# Side-chain changes in an antibody Fv against fluoroacetyl-CoA thioesterase

The binder covers a surface built mostly of β-strands on fluoroacetyl-CoA thioesterase from Bacillota, where hydrophobic side chains lie among polar and charged ones. All structures and binding changes described here are computed predictions, not measurements.

Target sequence: MEELKVGTSFEKKFFVNKEDTALALGSGGEAVLATPRLVAWMENTAFEGVETTQPDNSTTVGTFIELKHLSASPVGVEIRIKATLVSIEKRALNFDIDAWDSVEKIGEAIHQRFIVDKARFNEKVAKKLETNL

Starting Fv: VH: EVQLVQSGAEVKKPGESLKISCKGSGYTFSLYWVGWVRQMPGKGLEWMGMIFPYNSQTYYSEKFKVQVTISADKSISTAYLQWSSLKASDTAMYYCAKIRFSISEGSGYWGQGTLVTVSS VL: DIVMTQTPLSLSVTPGQPASISCRSSQSLLDNNFYNQAHWYLQKPGQSPQLLIYETSNRVSGVPDRFSGSGSGTDFTLKISRVEAEDVGVYYCMQFHDLLFTFGQGTKVEIK

Predicted complex (target, then binder):
Amino acid sequence: MEELKVGTSFEKKFFVNKEDTALALGSGGEAVLATPRLVAWMENTAFEGVETTQPDNSTTVGTFIELKHLSASPVGVEIRIKATLVSIEKRALNFDIDAWDSVEKIGEAIHQRFIVDKARFNEKVAKKLETNL
Amino acid sequence: EVQLVQSGAEVKKPGESLKISCKGSGYTFSLYWVGWVRQMPGKGLEWMGMIFPYNSQTYYSEKFKVQVTISADKSISTAYLQWSSLKASDTAMYYCAKIRFSISEGSGYWGQGTLVTVSS
Amino acid sequence: DIVMTQTPLSLSVTPGQPASISCRSSQSLLDNNFYNQAHWYLQKPGQSPQLLIYETSNRVSGVPDRFSGSGSGTDFTLKISRVEAEDVGVYYCMQFHDLLFTFGQGTKVEIK
């Protein structure tokens, strides 16, 4: 596993299908790439980019994303996403994330993830189902 | 709207200390790098360094590494550029800028500049 | 460090005529991660620099289409198809790579 470095970039490509539209997701009335789907793809790009650097008992969880969705994209186009690691402090990872369709830039975001121990994280989450005080 | 507002012009003598400021608004200040750029009278733009206010991590150009200190106070959305002992050669306009590593439309926000004049 | 060399350093243009500014880097701006690109800024008299072109050829929203950028490797060009009075100022090429910003020396554009 390579060590994480500030300035490292990760890129992924996604294809806009009918299920990825605002219409299909219920986030709007038009059959264009949904804002929440773009968010999910941006997070996925950052997540997968750093996941290979994590020991087996460790992963990252998203804690913040702020997106400007600049342009609509139709079904049938490819979306290219680039996530750049801009800061590492202890367990906090901060990213700049950019997205393009085949014509132009369609989005830019900032995103924060935290490195967590899988077992401890899942145990903490599972305690929310408990009724004891 | 995104704004970066810098402190006012300064007239100083050699050997004096100085701290100038850059206050950001209209965006999540602590989660973007703030860069500093020098422009000497009649000269071009020179990169000085940058800070990530969330954790105060800094990077300096080698030319400026021991000449200035870059700092930030994220609680008031403000970054600083500081000299412990000014020289006449520090006479320049100093700009702060909102930085993204992937240069894009969101990279076009600069402060108005702070003129620093150092003369005896 | 990368050195960005602009030519010409000064340009006096008759209104309505084209202008061309060249920028050459001491190293290739292409890299294995993505794109290594040149960016163009305009500093109008008495103003802060403003971004015109990013990633070699992409215009910022609101920048007129008379501005165009091109190039690759070590050689990059900014063209203005028809210079207007509002285009007066100093043009800088810039590269951000490996945590460094590097500016060209600037090209002053004036109206004749």

Each mutant is compared with the parent sequence, meaning the best design so far. Binder residues are marked VH or VL and numbered sequentially along each chain.

## Mutant 1: VH Phe101 to Leu

Let's talk about VH Phe101 to Leu. This CDR-H3 phenylalanine rests against target Val6, Gly7, Thr84 and Val86, and its backbone hydrogen-bonds to Asp96. The mutation hurts predicted binding and is dropped.

The mutant cannot be placed reliably on the target. Leucine probably covers this patch less fully than a flat ring.

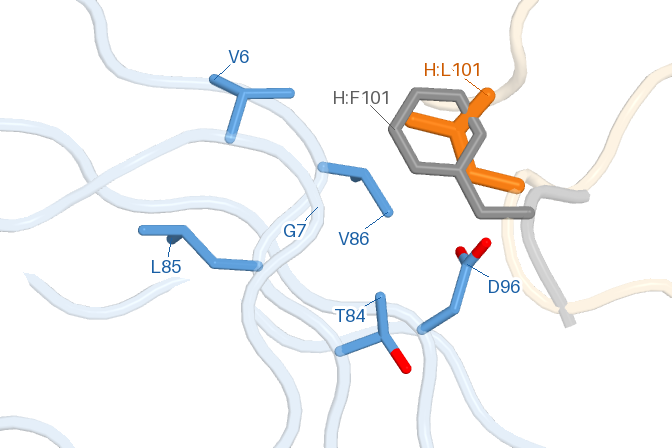
VH Phe101 (gray) to Leu (orange), with target residues including Val6, Thr84, Val86 and Asp96 in blue. These views use one predicted model apiece and draw its polar contacts as dashes; a bond that most other predictions lack is treated as absent in the text.

## Mutant 2: VH Tyr54 to Lys

VH Tyr54, in CDR-H2, only grazes target Glu89, Ala92, Asn94, Gln112 and Phe114. Note that lysine here weakens predicted affinity, so the parent sequence stands.

No dependable pose emerges, and the tyrosine's faint contacts do not explain the loss.

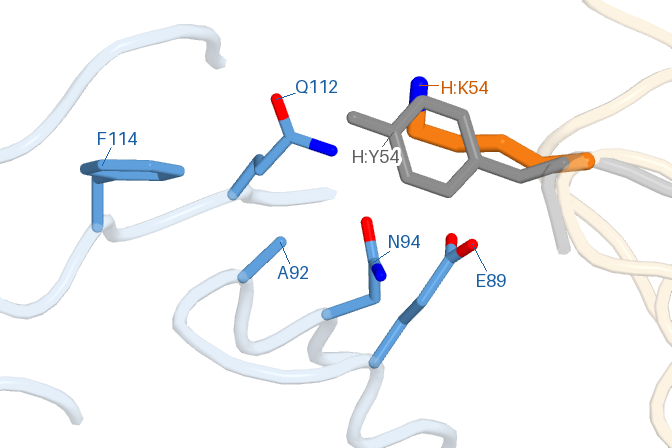
VH Tyr54 to Lys, with target Glu89, Asn94 and Gln112.

## Mutant 3: VH Leu31 to Ile

In CDR-H1, VH Leu31 nestles against target Phe64 and Ile110. Modelled engagement of the target wanes sharply with isoleucine, and leucine stays.

The new binding geometry is uncertain. Since the two residues are equally large, shape is the likely cause: isoleucine branches closer to the backbone and may sit awkwardly on this hydrophobic patch.

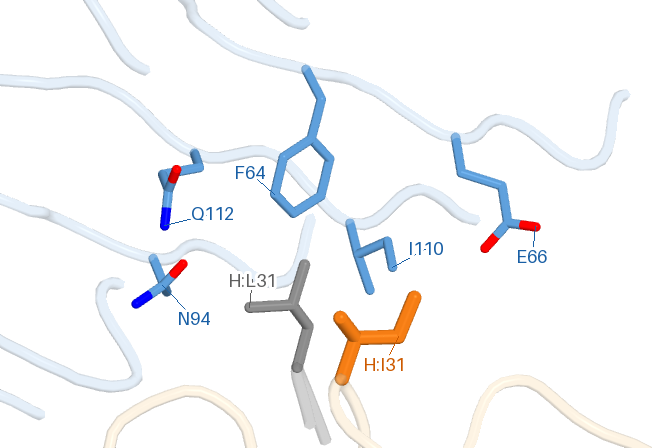
VH Leu31 to Ile, with target Phe64, Glu66 and Ile110.

## Mutant 4: VH Trp33 to Tyr

VH Trp33, also in CDR-H1, leans on target Val86 and hydrogen-bonds to its backbone. The tyrosine variant is predicted to be a stronger binder than the parent sequence, and takes its place.

Tyrosine keeps both interactions, so the contacts alone do not explain the gain. A smaller ring bearing a hydroxyl donor may make them with better geometry.

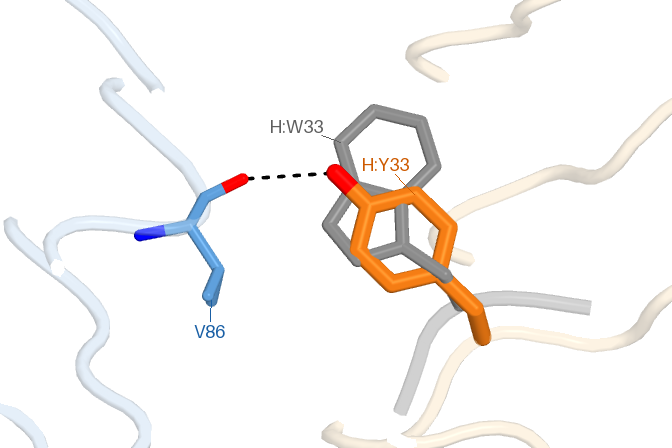
VH Trp33 to Tyr, beside target Val86.

## Mutant 5: VH Glu105 to Arg

Let's talk about VH Glu105 to Arg, a charge reversal at a CDR-H3 position with no lasting target contact in this parent. It badly hurts predicted binding and is discarded.

The arginine reaches target Leu70, but an added contact need not be a net benefit. One possibility is that positive charge is unwelcome in a loop where VH Arg100 already lies near target Lys105.

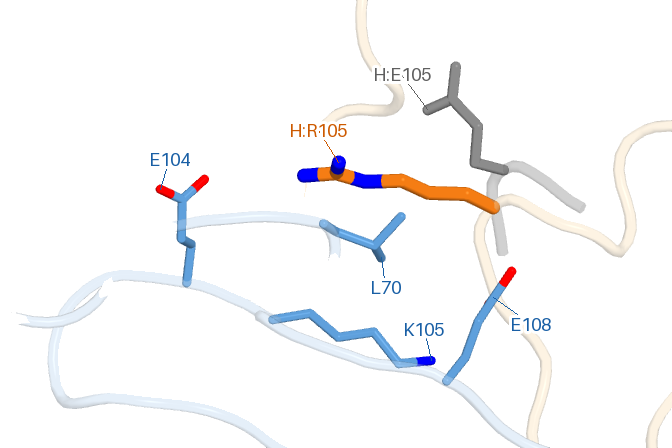
VH Glu105 to Arg, with target Leu70, Glu104, Lys105 and Glu108.

## Mutant 6: VL Asn33 to Gln

VL Asn33, in CDR-L1, just brushes target Glu11 and Lys82. Note that glutamine leaves predicted affinity about as it is, so asparagine remains.

Glutamine finds no persistent partner, although VH Ser102 gains a hydrogen bond to target Lys82. The position appears to tolerate a longer neutral amide.

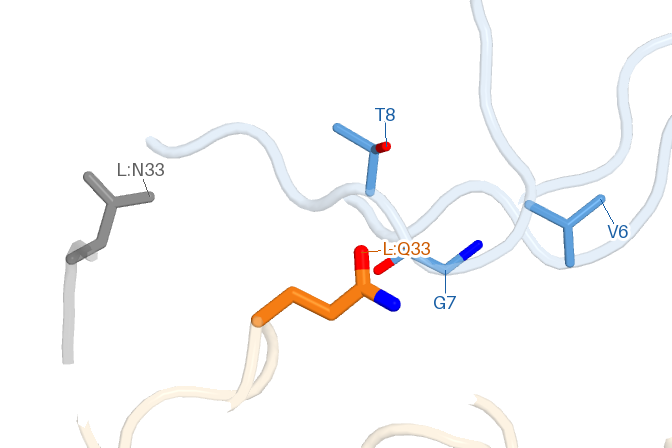
VL Asn33 to Gln, with the old binder overlaid on the new pose and target Val6, Gly7 and Thr8 drawn.

## Mutant 7: VL Phe34 to Gly

VL Phe34, in CDR-L1, touches target Glu11 in the starting design but holds no stable contact in the current parent. Computed engagement intensifies with glycine, and this mutant becomes the parent sequence.

Glycine makes no steady contact either. Instead, VL Tyr35 settles against target Glu11 and VH Ser102 against target Lys82, while VL Asp31 comes near the like-charged Glu11. Losing the bulky ring, or gaining backbone freedom, may let neighbouring residues seat better.

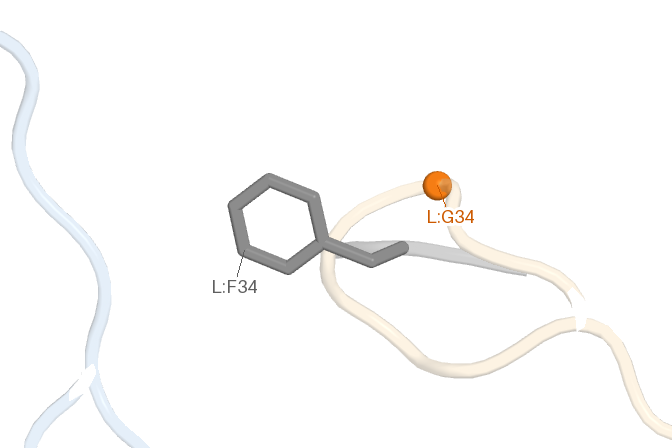
VL Phe34 to Gly, with the old binder overlaid on the new pose and no target residue near enough to draw.

## Mutant 8: VL Tyr35 to Phe

VL Tyr35, in CDR-L1, lies against target Glu11 and Arg80 and hydrogen-bonds to the latter. The phenylalanine variant is a weaker predicted binder than the parent sequence and is set aside.

The ring still touches both residues, but the hydrogen bond disappears, as does the packing of VH Ser102 against target Lys82. The hydroxyl seems useful among these charged side chains.

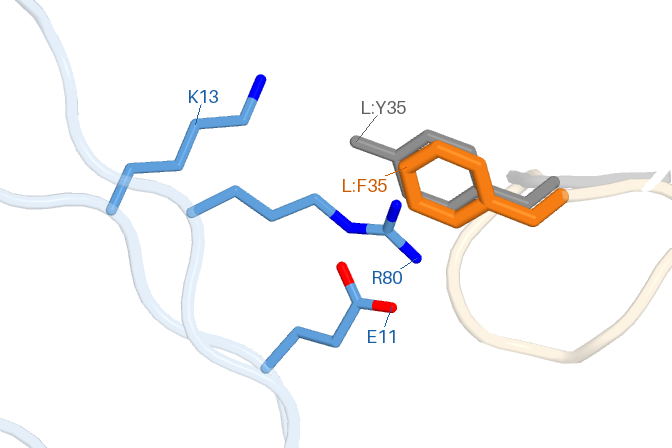
VL Tyr35 to Phe, with target Glu11, Lys13 and Arg80.

## Mutant 9: VL Asn33 to Asp

Let's talk about VL Asn33 to Asp. In the current parent, this asparagine rests on target Glu11. The mutation severely hurts predicted binding and is not kept.

No trustworthy pose is available. Aspartate is nearly the same shape as asparagine, which suggests that its charge is repelled by Glu11.

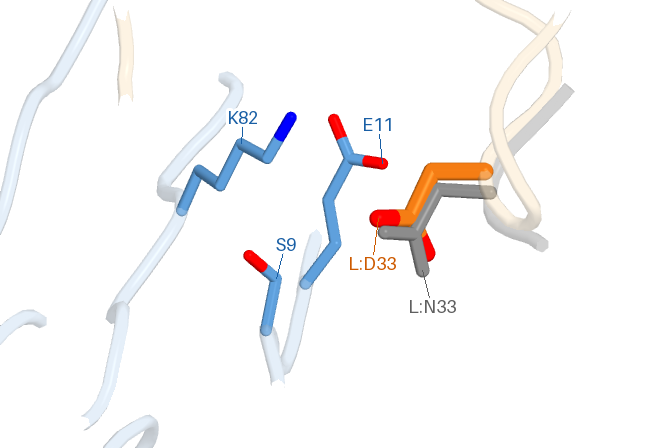
VL Asn33 to Asp, with target Ser9, Glu11 and Lys82.

## Mutant 10: VL Asn33 to Glu

Glutamate now replaces the same asparagine beside target Glu11. Note that it greatly weakens predicted affinity, leaving the parent sequence in place.

The pose is again unresolved. Both acids fare badly, whereas glutamine is tolerated in an earlier parent, so charge is a likelier cause than length.

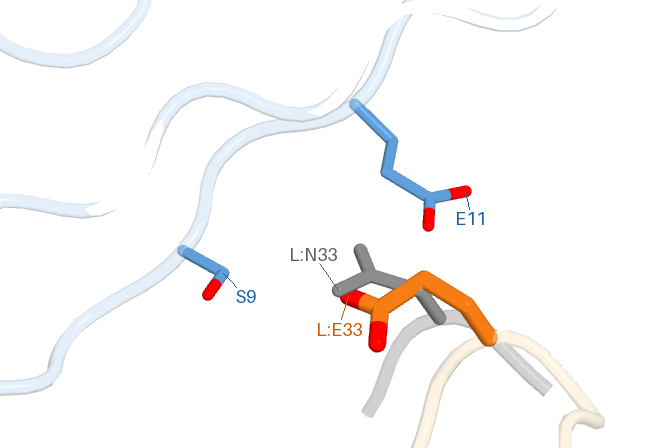
VL Asn33 to Glu, with target Ser9 and Glu11.

## Mutant 11: VH Tyr54 to Glu

VH Tyr54 makes only glancing contact with target Glu89, Asn94 and Gln112 in this parent. Predicted engagement intensifies with glutamate, and the mutation is carried forward.

The glutamate has no regular partner. Elsewhere, VL Asp98 gains a salt bridge to target Lys5, VL Leu99 meets target Val6, and VH Ser102 hydrogen-bonds to target Lys82. VH Phe52 loses contact with target Val86, and VL Tyr35 loses its hydrogen bond to target Arg80. The Fv may be settling differently as a whole. Local charge does not explain the result, since Glu89 should favor lysine over glutamate.

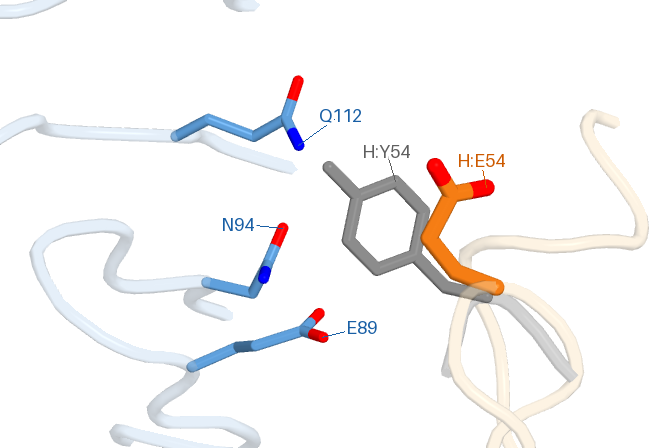
VH Tyr54 to Glu, with target Glu89, Asn94 and Gln112.

## Mutant 12: VH Leu31 to Trp

VH Leu31 still sits on target Phe64 and Ile110. The tryptophan variant is expected to be a far weaker binder than the parent sequence, so leucine is retained.

Tryptophan keeps these contacts and extends to target Asn94 and Gln112. VH Phe52 regains target Val86, VL Tyr35 regains its bond to target Arg80, and VL Asp31 forms a salt bridge with target Lys82. These additions do not explain the loss. Taken with isoleucine, the result suggests a site particular about both shape and size.

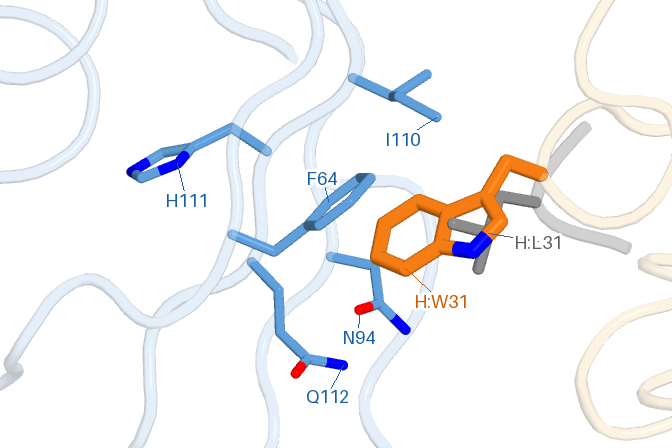
VH Leu31 to Trp, with target Phe64, Asn94, Ile110 and Gln112.

## Mutant 13: VH Arg100 to Met

Let's talk about VH Arg100 to Met. This CDR-H3 arginine forms salt bridges with target Asp98 and Glu108, presses against Asp96 and Glu108, and hydrogen-bonds to the Ile97 backbone, despite the nearby Lys105. The mutation greatly hurts predicted binding and is rejected.

The mutant has no well-defined pose. Methionine is long but uncharged, and presumably leaves the acidic cluster without a partner.

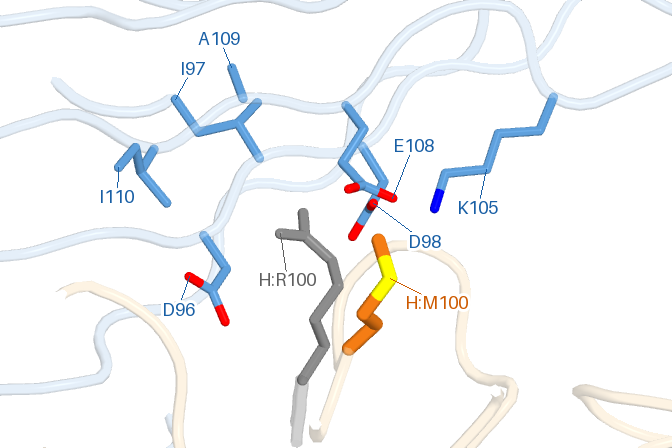
VH Arg100 to Met, overlaid on the earlier design's pose, with target Asp96, Ile97, Asp98 and Glu108.

## Mutant 14: VH Ser104 to Val

VH Ser104, in CDR-H3, touches target Trp100 and Lys105 and hydrogen-bonds to the lysine. Note that valine weakens predicted affinity, so serine stays.

Valine contacts target Asp98 and Trp100 but loses the hydrogen bond. Packing is also lost between VH Asn55 and target Glu89, VH Arg100 and target Glu108, and VH Glu105 and target Lys105. A branched, nonpolar group probably unsettles this polar network.

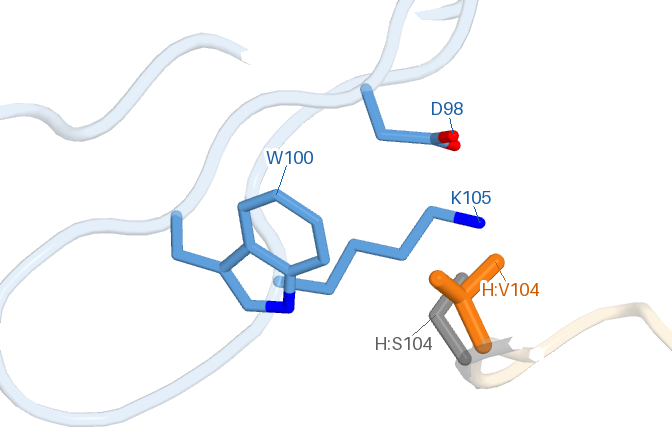
VH Ser104 to Val, with target Asp98, Trp100 and Lys105.

## What this target wants from a binder

The best design is mutant 11, which combines VH Trp33 to Tyr, VL Phe34 to Gly and VH Tyr54 to Glu. It is predicted to bind far better than the start, with a confidently modelled interface.

Final Fv: VH: EVQLVQSGAEVKKPGESLKISCKGSGYTFSLYYVGWVRQMPGKGLEWMGMIFPENSQTYYSEKFKVQVTISADKSISTAYLQWSSLKASDTAMYYCAKIRFSISEGSGYWGQGTLVTVSS VL: DIVMTQTPLSLSVTPGQPASISCRSSQSLLDNNGYNQAHWYLQKPGQSPQLLIYETSNRVSGVPDRFSGSGSGTDFTLKISRVEAEDVGVYYCMQFHDLLFTFGQGTKVEIK

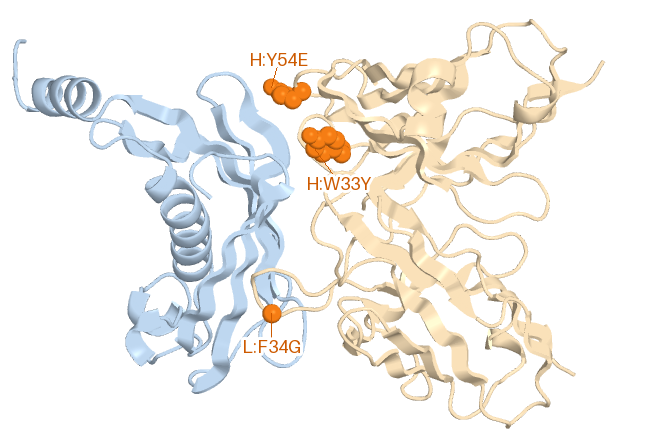
The final complex, with the target pale blue, the binder pale orange and side chains that differ from the start as orange spheres.

In CDR-H3, the predictions favor arginine at VH 100 for target Asp98 and Glu108, phenylalanine at VH 101 for the patch around Val6 and Val86, and a small hydroxyl side chain at VH 104 for Lys105. In CDR-H1, they favor leucine at VH 31 against target Phe64 and Ile110, and tyrosine at VH 33 against Val86. CDR-L1 does best with a neutral amide at VL 33, glycine at VL 34 and tyrosine at VL 35, near target Glu11 and Arg80. Glutamate is preferred at VH 54, apparently for indirect reasons.

The predictions disfavor acids at VL 33, lysine at VH 54, arginine at VH 105, and β-branching or extra bulk at VH 31. They also argue against stripping the polar groups from VH Arg100, VH Ser104 or VL Tyr35.